# Reading the interface of a minibinder for a TetR/AcrR family protein

The starting design is a 64-residue minibinder that lays two helices against a largely helical surface. Its target is a TetR/AcrR family transcriptional regulator C-terminal domain-containing protein from Roseobacteraceae.

Target sequence: MIERNCVMAPVPYDADRDLKAQLVDALEQSVIVITDKETLGLNRMVNAELLRDLDRAQAFYAELTTHNYPITQLIAGAMEAGTMRKADPSYAASQLLGLVKTFFFWPVYLLGERQDTSGIMEDCVNMFLSHYAADKEAAQ

Starting binder: LIHFDFKDGKLNEILTDFAKKWMEQNPELLGVSSVDELSKEEFEKYVEYFKNLIFYSFLTFAGP

Backbone model:
């Protein structure tokens, strides 16, 4: 049994919960796991090696990109339920993660800076849902 | 915690190599002075743990 518990469970859509709340909860759990001090150190060691070894980097990322982001299942479920307009769930997940990485990952990863992020996750999700909310499609 | 089932191949080799290197450089994280103090079962458990942690961290945030 691994002593340190990493939250990597699938993130299924729950039709009985508010979509924004689910997205925020899932993303905040991912941030907690990924920005743990020891996890950042491990990630920095790996990235430093990959930047110096193009063959290893190409092999690593070719295989990595065949997998879905952990949040993709949640997004796909919301699209299937009609709570989000239908689109490519993996593409939508990558857009959302890009927004989140800017505020919750890169500052601590590159600079060691832990910022006050109050309200920022909600803003990222609001921006994402302003594009993907089903109500715009229904109005047409 | 989801345990990814890495197939034999280049990704598994790369992840295994990195996991072992991390452990060799940081034995204090495992409660030992050297990875040589770990039983085979403990060593293999930690290798699998760190393989999954690397993969998850890159899949989520640090990848392209």
């Amino acid at each position: 049994m691994i002593e340190r518990n990493c939250v990597m469970a699938p993130v299924p859509y729950d039709a009985d919960r508010d979509l924004k709340a689910q997205l925020v909860d899932a993303l905040e759990q991912s941030v907690i796991v990924i920005t743990d001090k020891e996890t950042l150190g491990l990630n920095r060691m790996v990235n430093a090696e990959l930047l110096r070894d193009l063959d290893r980097a190409q092999a690593f990322y070719a295989e990595l990109t065949t997998h879905n982001y952990p949040i993709t299942q949640l997004i796909a479920g919301a699209m299937e339920a009609g709570t989000m307009r239908k689109a490519d769930p993996s593409y939508a997940a990558s857009q959302l993660l890009g927004l989140v990485k800017t505020f919750f990952f890169w500052p601590v990863y590159l600079l060691g800076e832990r910022q006050d992020t109050s309200g920022i996750m909600e803003d990222c999700v609001n921006m994402f849902l302003s594009h993907y909310a089903a109500d715009k499609e229904a109005a047409q | 915690l989801i345990h990814f089932d890495f197939k034999d191949g280049k990704l598994n080799e790369i992840l295994t190599d990195f996991a072992k290197k991390w452990m060799e450089q940081n034995p204090e994280l495992l409660g030992v002075s050297s990875v040589d103090e770990l039983s085979k079962e403990e060593f293999e458990k930690y290798v699998e743990y760190f393989k999954n942690l690397i993969f998850y961290s890159f899949l989520t945030f640090a990848g392209p």

On the binder's first helix, Leu11, Ile14 and Leu15 gather around target Phe60, while Phe18 and Trp22 cover the stretch around target Met45. On the second, Phe58 sits among polar and nonpolar side chains, and Phe61 meets a mostly hydrophobic patch that includes target Ile34, Leu97 and Phe105.

All structures and outcomes here come from computation, and no affinity has been measured. Each design is made from and compared with the reference, the best design so far. Residues belong to the binder unless marked as the target's.

## 1. Position 63

What does valine in place of Gly63 do?

Result: Predicted affinity stays about the same, and the start remains the reference. This loop residue hydrogen-bonds to target Lys101 through the backbone, a bond that survives the added side chain.

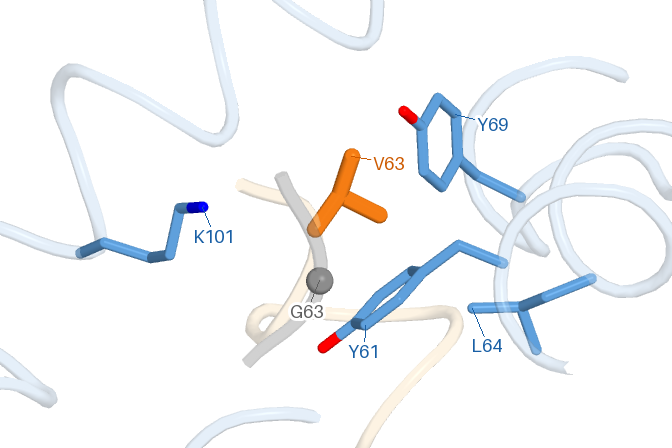
Valine (orange) in place of Gly63 (gray), with target Tyr61, Leu64, Tyr69 and Lys101 in blue. Only one of the repeated predictions is pictured each time, with dashes for its possible hydrogen bonds; some don't hold up in repeat predictions, and the text doesn't count them.

## 2. Positions 1 and 59

How does the design fare with phenylalanine in place of both Leu1 and Leu59?

Result: Predicted affinity decreases. At the terminus, Phe1 settles against target Cys6 and Val7. On the second helix, Phe59 adds target Met8, but nearby Tyr56 loses its hydrogen bond to target Ser30 and some packing. Crowding is plausible, though neither replacement is tested alone.

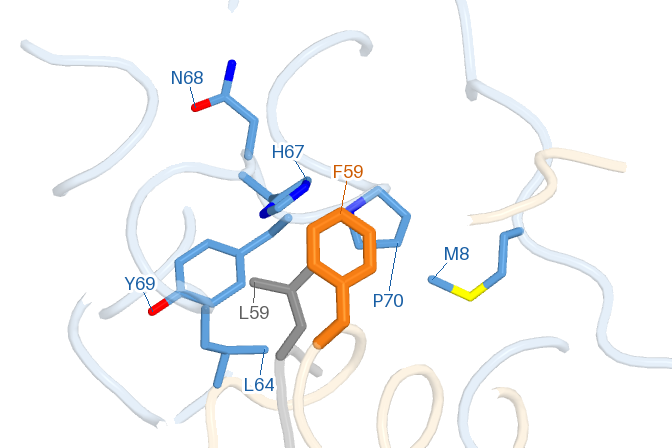
Phenylalanine in place of Leu59, with target Met8, Leu64, His67 and Pro70.

## 3. Position 49

What follows from glutamate in place of Tyr49?

Result: There is little change in predicted affinity. This second-helix position gives up its contact with target Arg4 and finds no lasting substitute, suggesting that the contact contributes little.

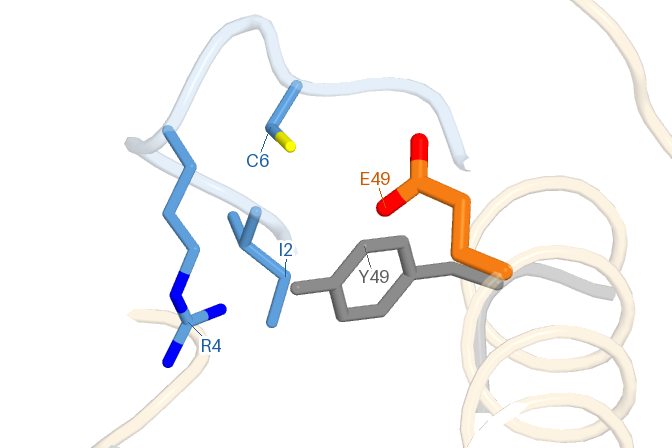
Glutamate in place of Tyr49, with target Ile2, Arg4 and Cys6.

## 4. Positions 22 and 49

What happens with asparagine in place of Trp22 and leucine in place of Tyr49?

Result: The pair decreases predicted affinity. Asn22 still meets target Leu42 and Met45 but no longer reaches target Gly41, and Leu49 leaves target Arg4. Since position 49 tolerates glutamate, losing the tryptophan ring is the likelier cause, but this is an inference.

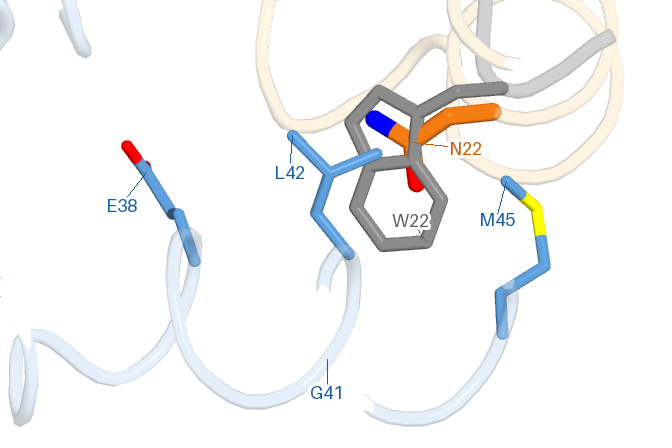
Asparagine in place of Trp22, with target Gly41, Leu42 and Met45.

## 5. Position 54

Does threonine in place of Ile54 change the prediction?

Result: Predicted affinity holds roughly steady. The smaller side chain on the second helix keeps target Val46 but lets go of target Leu42 and Phe60. A new contact between Tyr46 and target Ile2 may compensate.

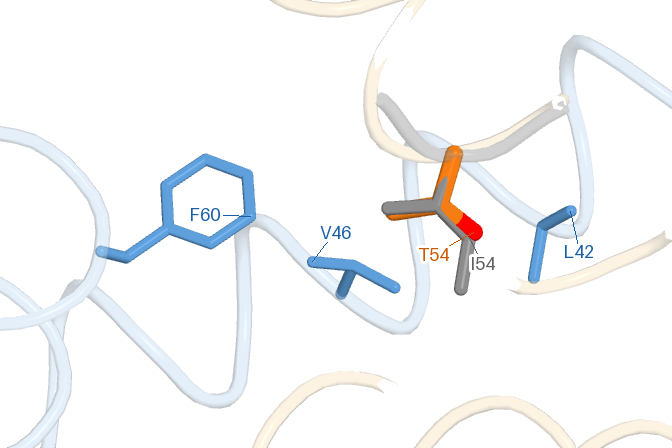
Threonine in place of Ile54, with target Leu42, Val46 and Phe60.

## 6. Position 17

What is the effect of tryptophan in place of Asp17?

Result: Predicted affinity is essentially unchanged. The first helix trades a salt bridge with target Arg56 for ring packing against target Glu49 and Arg56, apparently an even exchange.

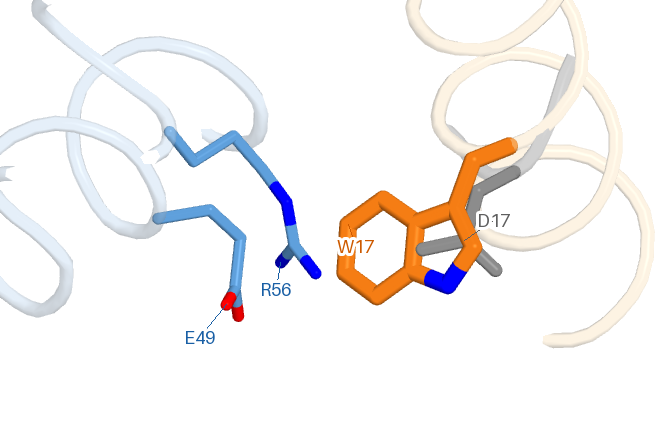
Tryptophan in place of Asp17, with target Glu49 and Arg56.

## 7. Positions 8 and 50

What comes of glutamate in place of Asp8 and tyrosine in place of Phe50?

Result: Predicted affinity increases, and this design becomes the reference. Direct contacts do not explain it: before and after, loop position 8 has no stable target partner and helical position 50 only grazes target Leu42. Packing shifts elsewhere, with target Pro70 passing from Leu59 to Thr60, but neither replacement can be credited alone.

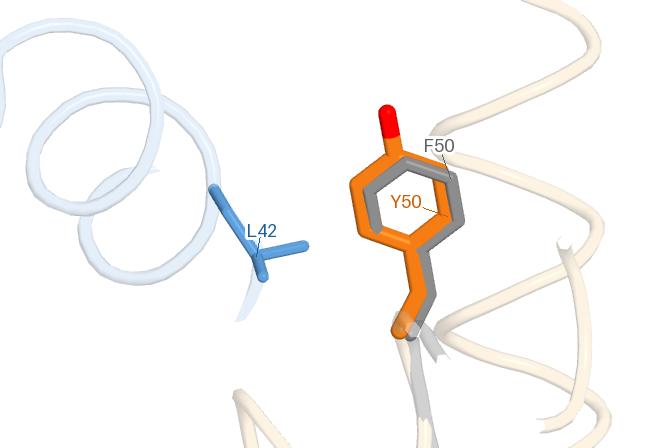
Tyrosine in place of Phe50, with target Leu42.

## 8. Positions 2 and 58

How do glutamine in place of Ile2 and leucine in place of Phe58 compare with the reference?

Result: The two designs are about level in predicted affinity. Gln2 loses the loop's contact with target Met8, and Leu58 retains only target Phe60 from the ring's broad pocket. New contacts elsewhere, including a backbone hydrogen bond between Leu11 and target Glu63, may offset this.

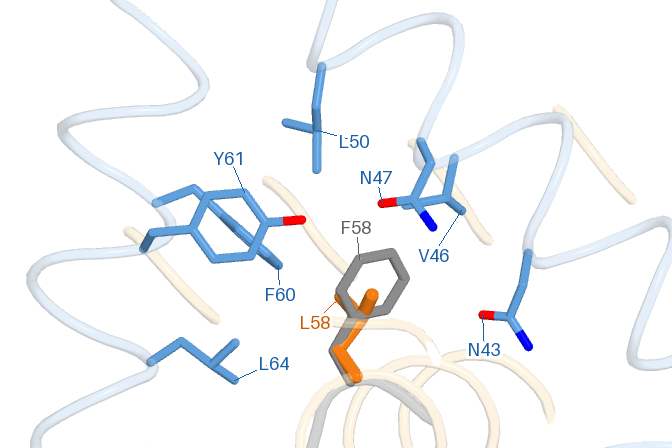
Leucine in place of Phe58, with target Asn43, Val46, Phe60 and Tyr61.

## 9. Positions 15 and 29

What do phenylalanine in place of Leu15 and alanine in place of Leu29 do?

Result: Together they decrease predicted affinity. Phe15 still rests on target Phe60, but Leu11 loses that contact, and the shortened loop residue 29 now just brushes target Glu38. Either crowding or lost coverage could be responsible.

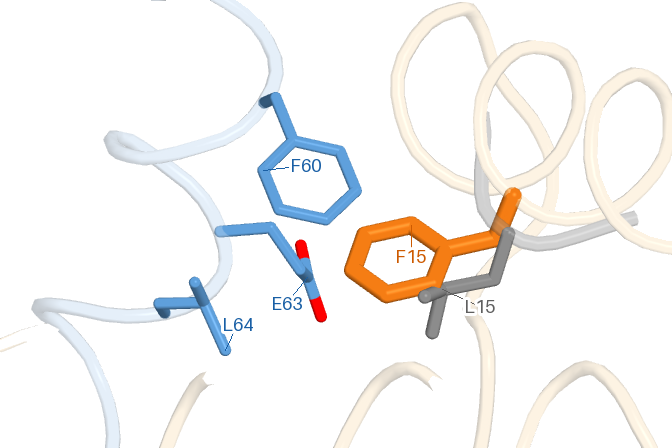
Phenylalanine in place of Leu15, with target Phe60, Glu63 and Leu64.

## 10. Position 11

How does asparagine in place of Leu11 fare?

Result: Predicted affinity decreases. Asn11 hydrogen-bonds to the backbone of target Ala59 and Phe60, but both it and Ile14 stop packing against target Phe60. The new polar bonds apparently fail to repay the disruption of a hydrophobic cluster.

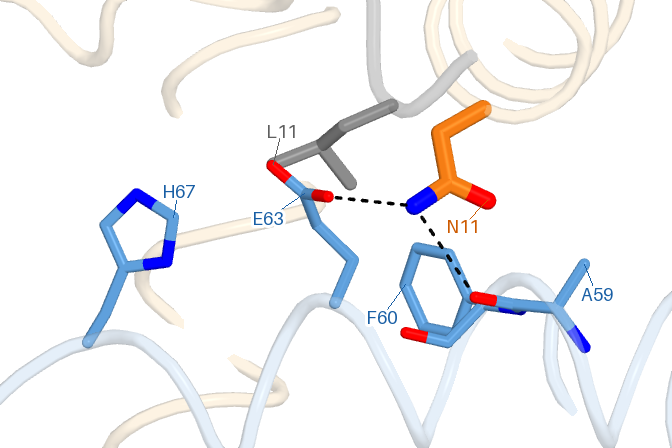
Asparagine in place of Leu11, with target Ala59, Phe60 and Glu63.

## 11. Position 2

What happens with valine in place of Ile2?

Result: Predicted affinity hardly moves. The contact shifts from target Met8 to target Ala9, suggesting that this meeting of two loops accommodates a slightly smaller side chain.

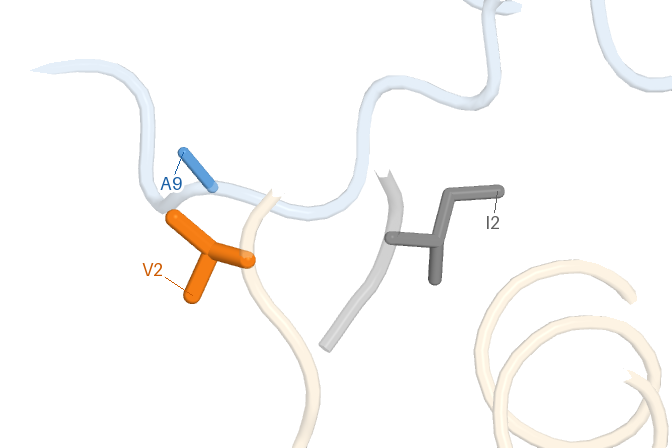
Valine in place of Ile2, with target Ala9 and the old binder overlaid on the new pose.

## 12. Position 22

What follows from phenylalanine in place of Trp22?

Result: The design roughly matches the reference in predicted affinity. Phe22 keeps target Gly41, Leu42 and Met45 and adds target Glu38, to which Tyr50 now hydrogen-bonds. A smaller aromatic ring seems sufficient here.

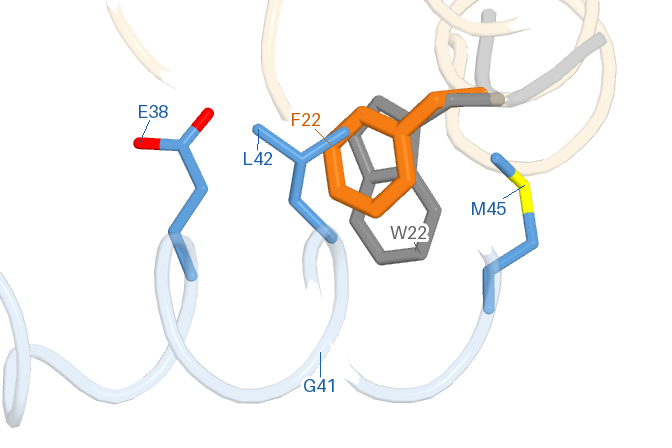
Phenylalanine in place of Trp22, with target Glu38, Gly41, Leu42 and Met45.

## 13. Position 58

What does histidine in place of Phe58 do?

Result: Predicted affinity increases, so His58 joins Glu8 and Tyr50 in the reference. Histidine covers less of the pocket, but stays against target Phe60 and Tyr61 and hydrogen-bonds to target Asn43 and Tyr61. Its ring probably satisfies polar groups that neither phenylalanine nor leucine can.

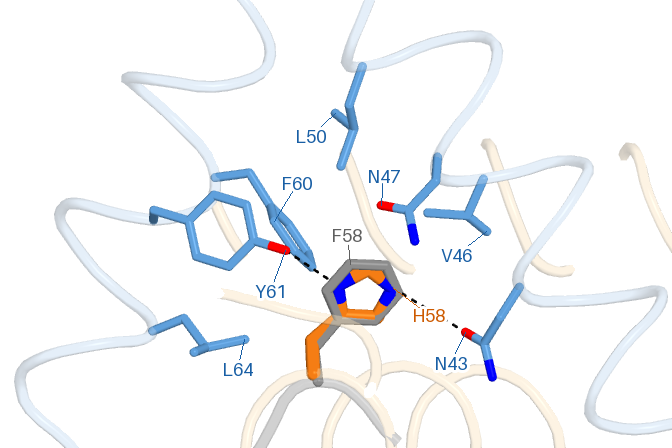
Histidine in place of Phe58, with target Asn43, Asn47, Phe60 and Tyr61.

## 14. Position 63

What is the effect of leucine in place of Gly63?

Result: This replacement decreases predicted affinity. Leu63 keeps the backbone bond to target Lys101 and reaches target Tyr61, while His58 switches a hydrogen bond from target Asn43 to target Asn47. Valine is tolerated alongside Phe58, so the longer leucine may be disturbing the histidine's arrangement.

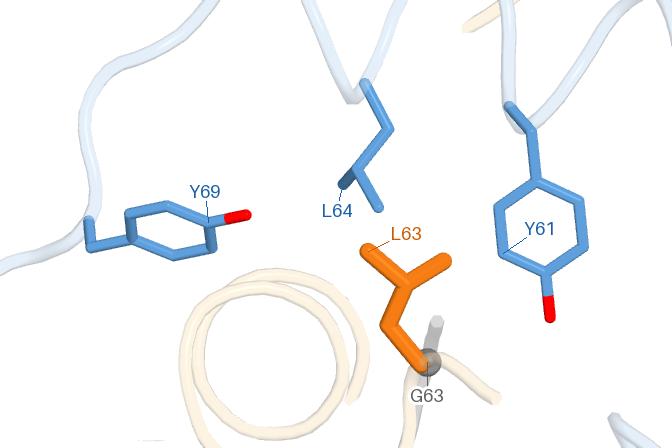
Leucine in place of Gly63, with target Tyr61, Leu64 and Tyr69.

## 15. Positions 4 and 61

What comes of leucine in place of Phe4 and aspartate in place of Phe61?

Result: A decrease in predicted affinity follows. Asp61 forms a salt bridge with target Lys101 but abandons the hydrophobic patch, loop residue 4 loses target His67, and His58 loses its hydrogen bonds. Vacating the patch is probably costly, although the replacements are not separated.

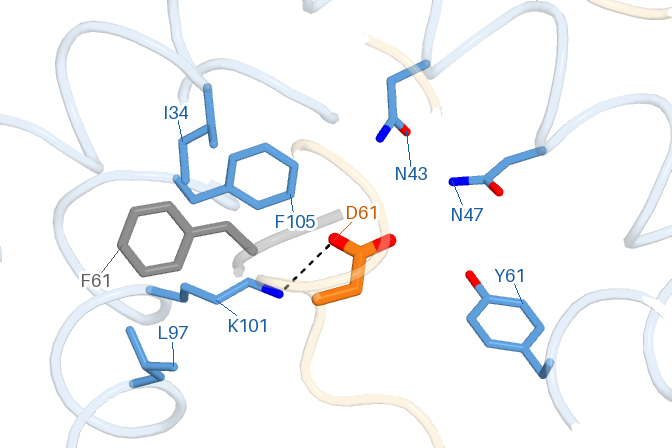
Aspartate in place of Phe61, with target Ile34, Leu97, Lys101 and Phe105.

## 16. Positions 2 and 60

How does the design fare with valine in place of Ile2 and lysine in place of Thr60?

Result: Predicted affinity decreases sharply. Val2 loosens from target Ala9 and Pro10. On the second helix, Lys60 leaves target Pro70, lies against target Ile34 and hydrogen-bonds to target Ser30, which loses its bond to Tyr56. Because Val2 alone is neutral in an earlier reference, the long, charged lysine is the likelier cause.

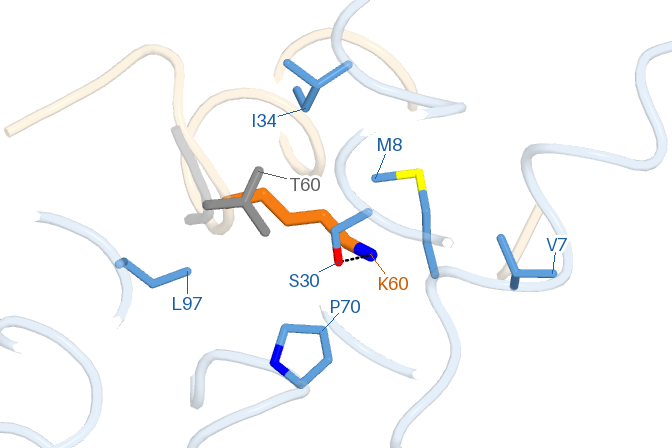
Lysine in place of Thr60, with target Ser30, Ile34 and Pro70.

## 17. Positions 14 and 22

What happens with glutamate in place of Ile14 and arginine in place of Trp22?

Result: There is a large decrease in predicted affinity. Glu14 loses target Ala59 but forms a salt bridge with target Arg56, while Arg22 keeps the ring's partners and hydrogen-bonds to the backbone of target Glu38. Farther away, Ala62 loses its contacts. Stripping water from charges on largely nonpolar surfaces may cost more than the new bonds return, though each replacement's share is unknown.

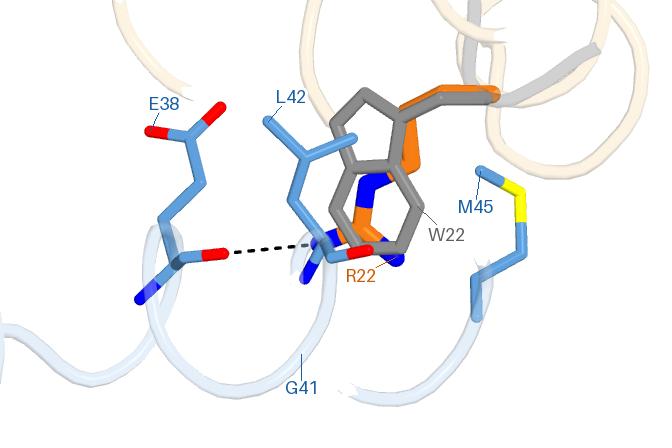
Arginine in place of Trp22, with target Glu38, Gly41, Leu42 and Met45.

## What this target wants from a binder

The best design overall is design 13, with glutamate in place of Asp8, tyrosine in place of Phe50 and histidine in place of Phe58. Its predicted affinity is far above the start's, and its interface is modelled with confidence.

Final binder: LIHFDFKEGKLNEILTDFAKKWMEQNPELLGVSSVDELSKEEFEKYVEYYKNLIFYSHLTFAGP

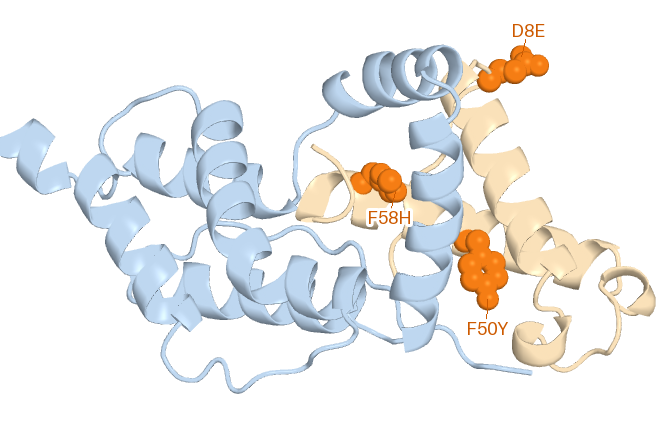
The final complex, with the target pale blue, the binder pale orange and the changed side chains as orange spheres.

On the first helix, the predictions favor nonpolar side chains at 11, 14 and 15 around target Phe60, and an aromatic ring at 22. On the second, they favor histidine at 58, which combines packing with hydrogen bonds, and appear to prefer a large hydrophobic group at 61 and Tyr56 bonded to target Ser30. Phe18 and Tyr56 make broad contacts but are never replaced, and Glu8 and Tyr50 are supported only as a pair. Positions 2, 17, 49 and 54 tolerate the single replacements tried.

The predictions disfavor asparagine at 11 and leucine at 63. Paired replacements also caution against charges at 14, 22, 60 and 61, and extra bulk at 15 and 59. Across these models, a new polar bond seems most useful when the neighboring hydrophobic packing and existing hydrogen bonds survive.